The target was an NTP pyrophosphohydrolase MazG-like domain-containing protein from bacteria.

Target sequence: MYEKEKELFAEMMDIIAKLRGPEGCLWDRKQTLESLAPNIIEEAKEVSDAVEAKDMDNLCEELGDLLMVILMKIEIAKEKDLFTYSDVLDGAIEKFTRRHPHVFGDVKVNTSEEALSIWKKVKQEEKEENNKNINSLD

Starting minibinder: RRRRYTRRELRRLLRRFFRFYEKWFRRYSPDIGDEFEEAAEDFFANNDNSFESFFDFMNDFFEEYLEQ

Here is the predicted structure of the unmutated complex.
Amino acid sequence: MYEKEKELFAEMMDIIAKLRGPEGCLWDRKQTLESLAPNIIEEAKEVSDAVEAKDMDNLCEELGDLLMVILMKIEIAKEKDLFTYSDVLDGAIEKFTRRHPHVFGDVKVNTSEEALSIWKKVKQEEKEENNKNINSLD
Amino acid sequence: RRRRYTRRELRRLLRRFFRFYEKWFRRYSPDIGDEFEEAAEDFFANNDNSFESFFDFMNDFFEEYLEQ
């Protein structure tokens, strides 16, 4: 499932690596996590604006632009040995599945209100666990 | 293996890249954005629309308008 999309994601990452590579584009090679910080905020706003305008062609384009900036920041992090594409994706998948036990676990719910309640409970438990870990570090 | 692009597919992809970069170069100044837009139209009129010609164009533009 999603075999074409898997190939397209790999191609996007290869293009970004080529843009920043030794024979790529000087502007792209010069960008940093800090210099691209305004860019991601602007792209997210353009996505929101496209939804409000009900402009589906522009929405498709702006989602692609936002994704490219996200991937470029991950590529920079990878170059600096901070984290990788796999780290970002694995972390997001783990968090999302943990927060939805009625879909990906064995918790049963009958209404959307019960599902929201579980989501809030799991999120609160995560906050409490994070606070414990911070407090136990000395 | 990497995907191979038809000539038409590559031209469409490069137009998307030009719109993306024009947006960012206008953040330096409206004048730089205008220069990039004009140069991009000239690129599509006068080049084979390859990744290699696109990289050359981008680096020439950077060196002329954006490099300190």

All structures and binding effects described here were predicted by computation, not measured at the bench.

## Design 1: Arg16 and Asn59

The binder's arginine 16 was changed to lysine, and asparagine 59 to leucine. Arg16, on helix 1, had formed salt bridges with target Glu61 and Asp65, while Asn59, on helix 3, had hydrogen-bonded to the backbone of target Gly24 and Leu26.

When these changes were applied, predicted binding weakened sharply, and the parent sequence was kept. The model could not place this binder reliably. Leucine's side chain cannot form hydrogen bonds, which may have mattered, but either change could have been responsible.

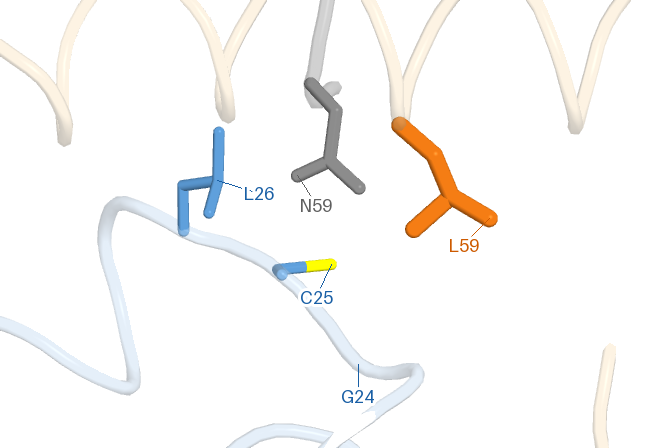
Asparagine 59 to leucine, overlaid on the parent's pose near target Gly24, Cys25 and Leu26, with the old side chain gray, the new one orange and target residues blue. Dashes in these pictures mark polar contacts in a single prediction; the text goes by what most predictions agree on, which may be fewer bonds.

## Design 2: Arg1 and Arg2

In the binder's N-terminal loop, arginine 1 went to serine and arginine 2 to leucine. Arg1 had lacked a stable partner, and Arg2 had sat near target Lys18.

With both in place, predicted binding rose, and this became the parent sequence. Ser1 only grazed target Asp14, but Leu2 nestled against target Asp14, Ile15 and Lys18. The pair probably helped by exchanging repulsion between positive charges for nonpolar packing.

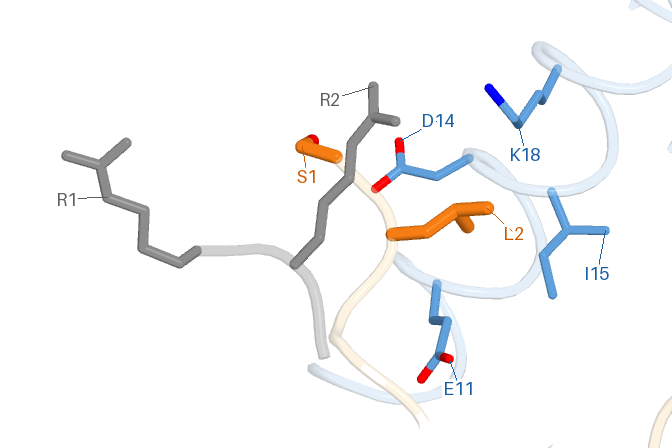
Arginine 1 to serine and arginine 2 to leucine near target Glu11, Asp14, Ile15 and Lys18, with the old binder overlaid on the new pose.

## Design 3: Tyr5 and Tyr21

Next came tyrosine 5 to arginine in the loop and tyrosine 21 to arginine on helix 1. Tyr5 had hydrogen-bonded to target Glu11; Tyr21 had lain against target Trp27 and Asp28, hydrogen-bonding to the latter.

The calculations indicated that the pair strongly disfavored complex formation, and it was dropped. Each arginine formed a salt bridge with the corresponding acid, but binder Tyr28 lost its hydrogen bond to target Trp27. Complementary charge apparently could not replace the tyrosines' fit.

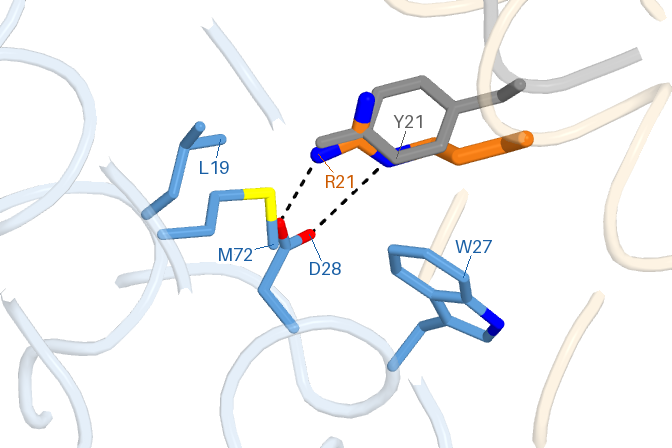
Tyrosine 21 to arginine beside target Trp27 and Asp28.

## Design 4: Arg4 and Arg16

This design changed arginine 4 to proline and arginine 16 to serine. Arg4, in the loop, had made no lasting contact, whereas Arg16 had bonded to the target's Glu61 backbone and Asp65 carboxylate.

The predicted verdict for binding was essentially no change, so the parent sequence stood. Neither new residue engaged the target, suggesting that Arg16 contributed less than its contacts implied.

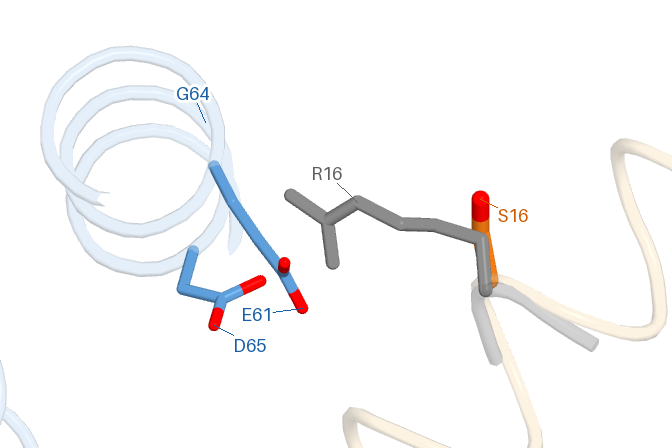
Arginine 16 to serine near target Glu61, Gly64 and Asp65.

## Design 5: Phe20 and Phe25

On helix 1, phenylalanine 20 went to arginine and phenylalanine 25 to leucine. Phe20 had rested on target Asp65, Met68 and Val69, and Phe25 on target Trp27.

Modelled binding strength seemed far lower than for the parent sequence, which was retained. Arg20 kept only target Asp65, and Leu25 scarcely reached target Trp27. Lost hydrophobic packing at one or both sites was the likely cost.

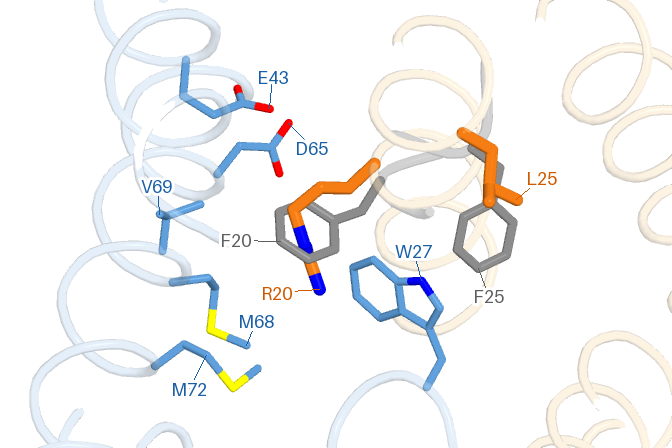
Phenylalanine 20 to arginine and phenylalanine 25 to leucine, with target Trp27, Asp65, Met68 and Val69.

## Design 6: Phe55 and Phe62

Helix 3 received phenylalanine 55 to isoleucine and phenylalanine 62 to tyrosine. Phe55 had touched target Lys18, Leu19, Gly24 and Cys25; Phe62 had covered target Leu26, Trp27 and Lys30.

The takeaway was that predicted binding improved, and both changes were carried forward. Tyr62 kept the same partners, while Ile55 held only target Gly24 and Cys25. These contacts did not explain the gain.

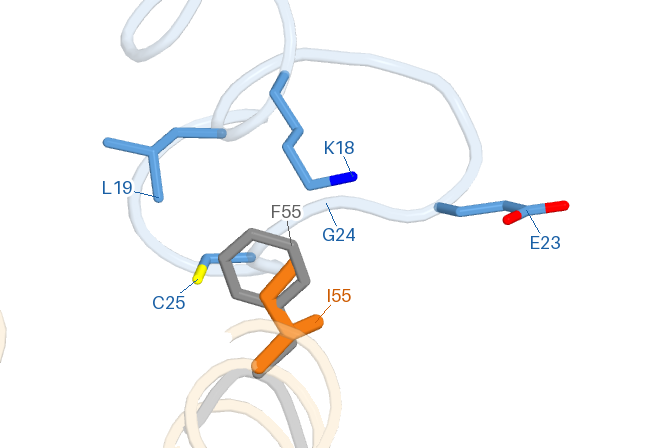
Phenylalanine 55 to isoleucine near target Lys18, Leu19, Gly24 and Cys25.

## Design 7: Phe25 and Tyr28

The changes were phenylalanine 25 to methionine and tyrosine 28 to tryptophan. Both helix 1 residues had engaged target Trp27, Phe25 by packing and Tyr28 through a hydrogen bond.

When the pair was applied, computed binding weakened, and neither change was kept. Neither replacement held a steady contact. The target's indole seemed to need a particular geometry that a flexible chain and a larger ring did not supply.

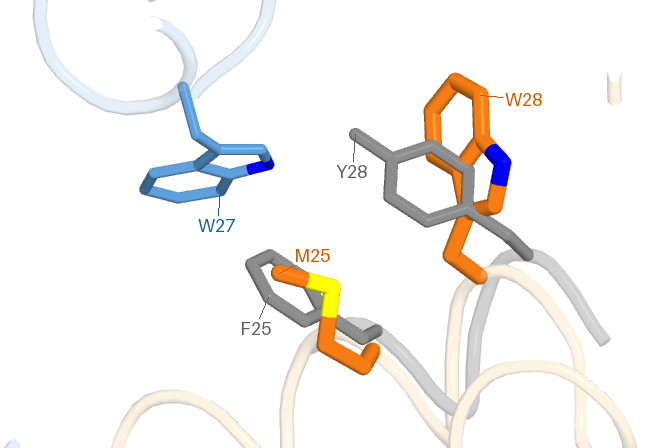
Phenylalanine 25 to methionine and tyrosine 28 to tryptophan around target Trp27.

## Design 8: Arg19 and Glu63

Here arginine 19 went to isoleucine on helix 1, and glutamate 63 to aspartate on helix 3. Arg19 had formed a salt bridge with target Glu61, and Glu63 had leaned on target Leu26.

With these in place, predicted binding fell, leaving the parent sequence unchanged. Both shorter side chains merely brushed their partners, and binder Arg16 lost its bonds to target Glu61 and Asp65. Reduced reach and the missing positive charge were plausible causes.

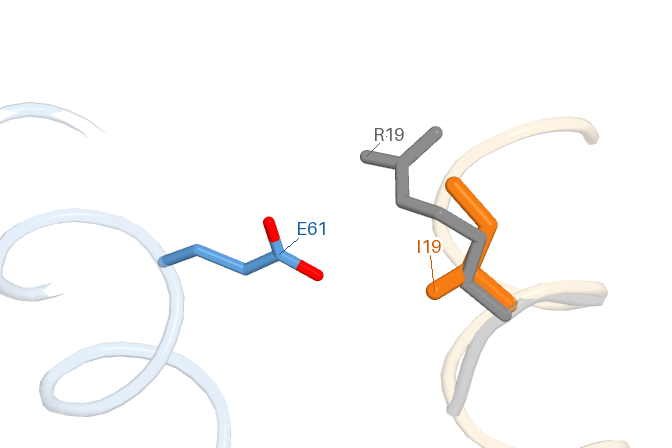
Arginine 19 to isoleucine opposite target Glu61.

## Design 9: Tyr21 and Asn59

This design combined tyrosine 21 to phenylalanine with asparagine 59 to aspartate. Tyr21 had hydrogen-bonded to target Asp28, and Asn59 to the backbone of target Gly24 and Leu26.

The calculations indicated that the combination disfavored binding, and it was set aside. Phe21 preserved the packing without the hydrogen bond, while Asp59 held target Leu26 but released Gly24 and Cys25. Each change removed a hydrogen-bond donor, which probably accounted for the decline.

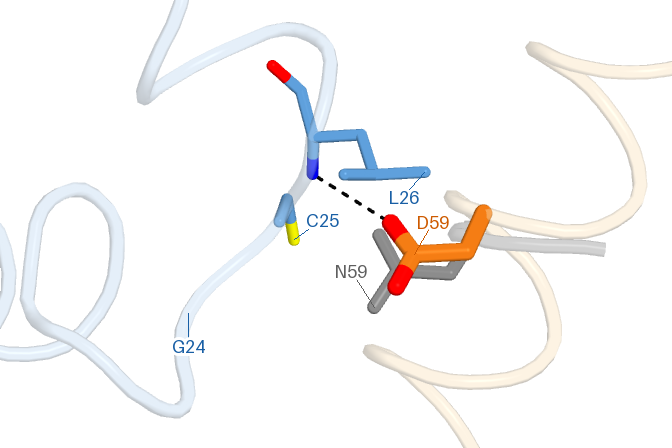
Asparagine 59 to aspartate beside target Gly24, Cys25 and Leu26.

## Design 10: Trp24 and Asn59

Tryptophan 24 to tyrosine was paired with asparagine 59 to leucine. Trp24, on helix 1, had lain against target Asn39, Glu42 and Glu43, while Asn59 had gripped the target from Gly24 to Leu26.

Once these were introduced, the predicted verdict was severe impairment, and the parent sequence stayed. No trustworthy binding arrangement emerged. Having seen this twice with Leu59, one could suspect that residue, although it was never tested alone.

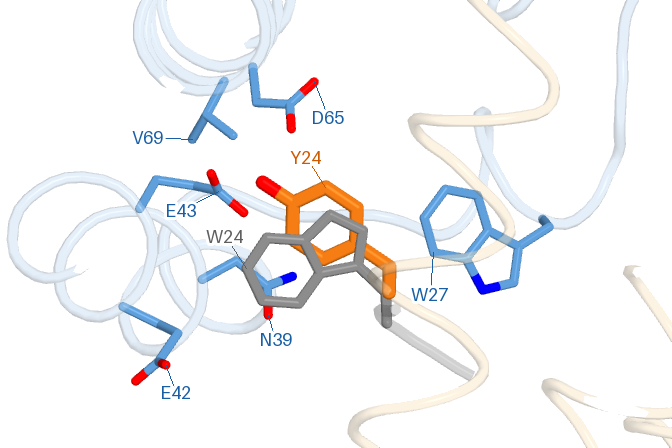
Tryptophan 24 to tyrosine near target Trp27, Asn39, Glu42 and Glu43.

## Design 11: Phe17 and Trp24

On helix 1, phenylalanine 17 went to leucine and tryptophan 24 to glutamine. Phe17 had touched target Ile15 and Met68, and Trp24 the target's polar Asn39, Glu42 and Glu43.

Predicted binding strength came out higher than for the parent sequence, which this design replaced. Gln24 hydrogen-bonded to target Asn39 and Glu43 and packed against target Trp27. Leu17 hardly met target Met68, but binder Leu13 picked up target Ile15. An amide plausibly suited the polar patch better than an indole, though the two changes were not separated.

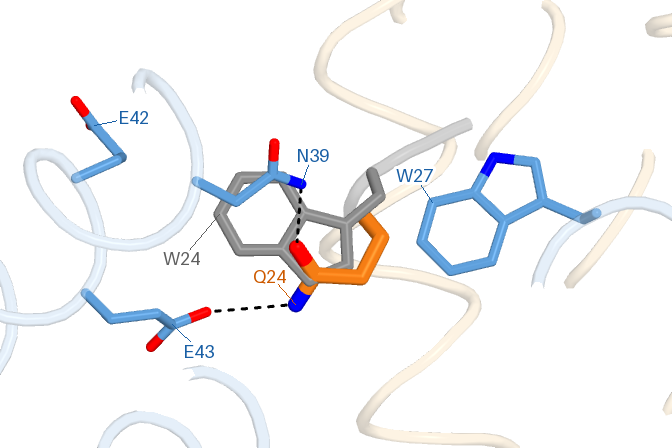
Tryptophan 24 to glutamine among target Trp27, Asn39, Glu42 and Glu43.

## Design 12: Arg19 and Tyr62

The changes were arginine 19 to asparagine and tyrosine 62 to glutamate. Arg19 had paired with target Glu61, and Tyr62 had spanned target Leu26, Trp27 and Lys30.

The upshot was a steep deterioration in predicted binding, so both were discarded. Glu62 still touched target Leu26 and Trp27 and gained a salt bridge to Lys30, but binder positions 16 and 19 lost theirs. The new ion pair presumably could not repay those losses and the removal of an aromatic ring.

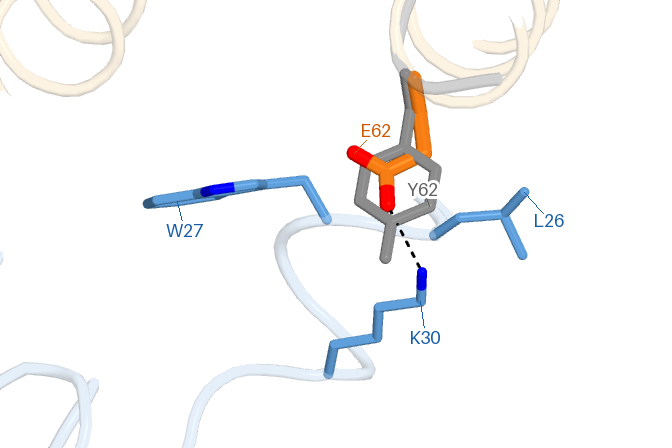
Tyrosine 62 to glutamate against target Leu26, Trp27 and Lys30.

## Design 13: Tyr5 and Arg27

Next were tyrosine 5 to glutamate and arginine 27 to asparagine. Tyr5 had packed and hydrogen-bonded with target Glu11; Arg27, on helix 1, had rested on target Pro38 and Asn39.

When both were applied, modelled binding weakened, and the parent sequence was kept. Glu5 found no stable partner, and Asn27 only skimmed target Asn39 and Glu42. Binder Leu2 also lost some packing, perhaps because repulsion between binder Glu5 and target Glu11 shifted the loop.

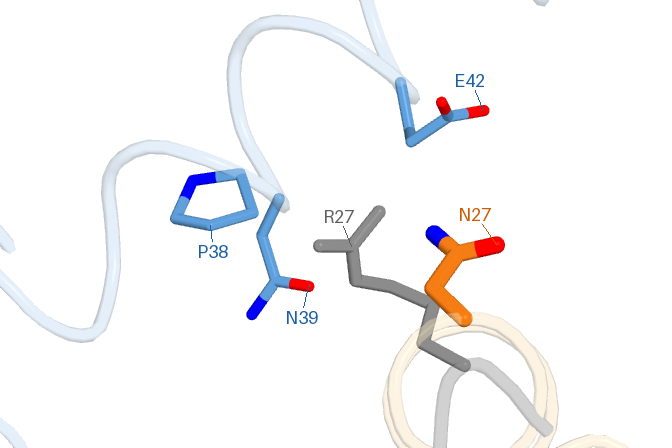
Arginine 27 to asparagine near target Pro38, Asn39 and Glu42.

## Design 14: Tyr21 and Phe51

This design changed tyrosine 21 to glycine and phenylalanine 51 to leucine. Tyr21 had engaged target Trp27 and Asp28, and Phe51, on helix 3, had touched target Lys18.

With the pair in place, predicted binding fell a long way, and it was not adopted. Leu51 still reached target Lys18, but Gly21 offered no steady contact, and binder Gln24 lost its bond to target Glu43. The missing ring seemed the likelier cause, and glycine may also have loosened the helix.

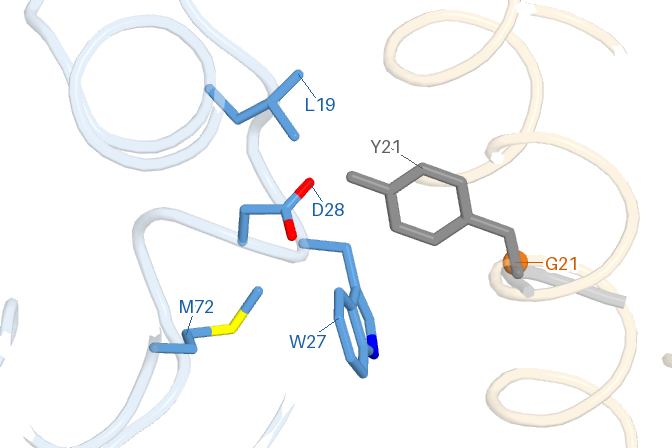
Tyrosine 21 to glycine, with target Leu19, Trp27, Asp28 and Met72.

## Design 15: Arg3 and Phe20

Arginine 3 to lysine accompanied phenylalanine 20 to arginine. Arg3, in the loop, had formed a salt bridge with target Glu11, and Phe20 had sat against target Asp65, Met68, Val69 and Met72.

The calculations indicated that these changes heavily disfavored the complex, and neither was retained. Lys3 disengaged, while Arg20 left the hydrophobic patch to pair with target Asp28. As in design 5, uncovering that patch was probably costly, though a second change again clouded the attribution.

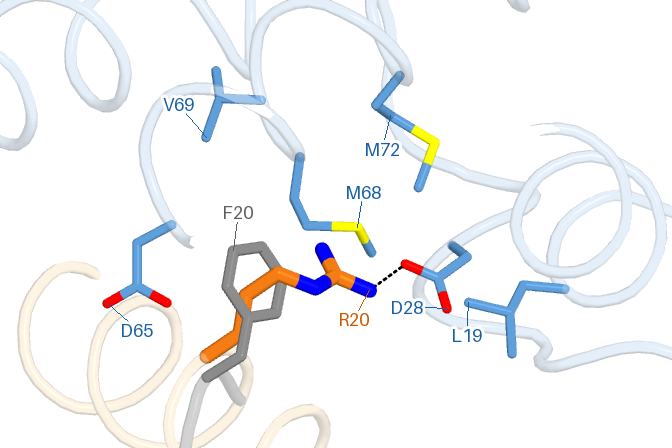
Phenylalanine 20 to arginine among target Asp28, Asp65, Met68, Val69 and Met72.

## Design 16: Lys23 and Met58

Here lysine 23 went to tyrosine on helix 1, and methionine 58 to isoleucine on helix 3. Lys23 had formed salt bridges with target Glu43, Glu62 and Asp65, and Met58 had touched target Cys25.

With these introduced, the computed verdict was a large impairment, and the parent sequence remained. Ile58 kept its partner. Tyr23 hydrogen-bonded to target Glu42 but made no salt bridges, and binder Phe20 slipped off target Asp65 and Val69. The acidic cluster probably needed a positive charge.

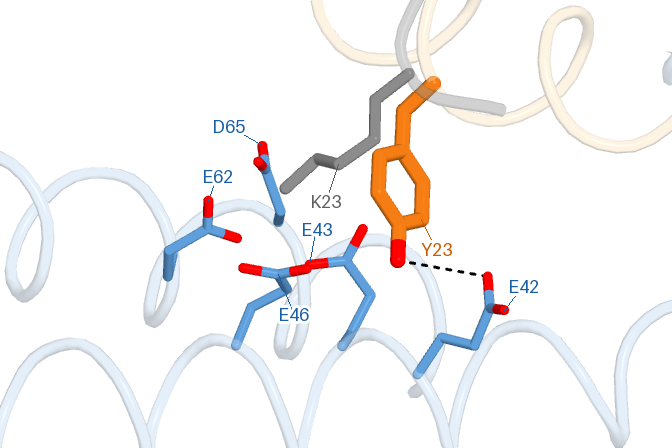
Lysine 23 to tyrosine facing target Glu42, Glu43, Glu62 and Asp65.

## What the predictions favored

Design 11 was the best overall, with predicted binding far better than the start and a confidently modelled interface. It carried arginine 1 to serine, arginine 2 to leucine, phenylalanine 17 to leucine, tryptophan 24 to glutamine, phenylalanine 55 to isoleucine and phenylalanine 62 to tyrosine.

Final sequence: SLRRYTRRELRRLLRRLFRFYEKQFRRYSPDIGDEFEEAAEDFFANNDNSFESFIDFMNDFYEEYLEQ

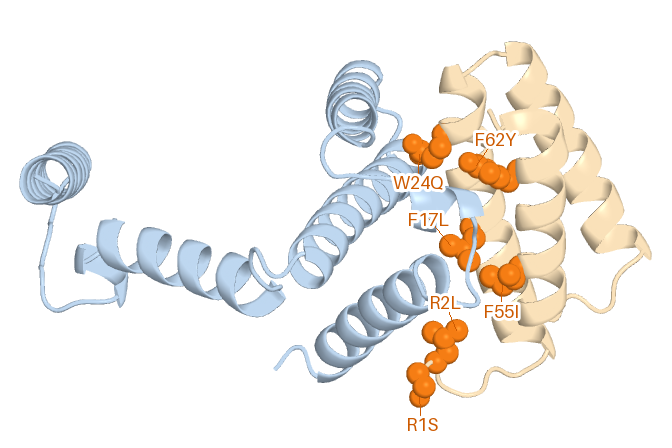
The whole final complex, with the target pale blue, the binder pale orange and side chains that differ from the start as orange spheres.

Because changes came in pairs, preferences at single positions remained inferences. The predictions favored aromatic binder residues over the target's nonpolar surfaces: Phe20 on target Met68, Val69 and Met72, and Tyr21, Phe25, Tyr28 and Tyr62 around target Trp27. They also favored well-placed hydrogen bonds, from binder Tyr5 to target Glu11, Tyr21 to target Asp28, Gln24 to target Asn39 and Glu43, and Asn59 to the target backbone at Gly24 and Leu26.

Positive side chains suited binder positions 19 and 23, opposite the target's acids, whereas position 2, beside target Lys18, appeared to prefer a nonpolar one. Binder Arg16 seemed dispensable, and positions 17 and 55 accepted smaller aliphatic residues. The predictions argued against placing like charges together, removing the hydrogen-bond donors at binder positions 21 and 59, and trading interface aromatics for charged residues, even where a new salt bridge formed.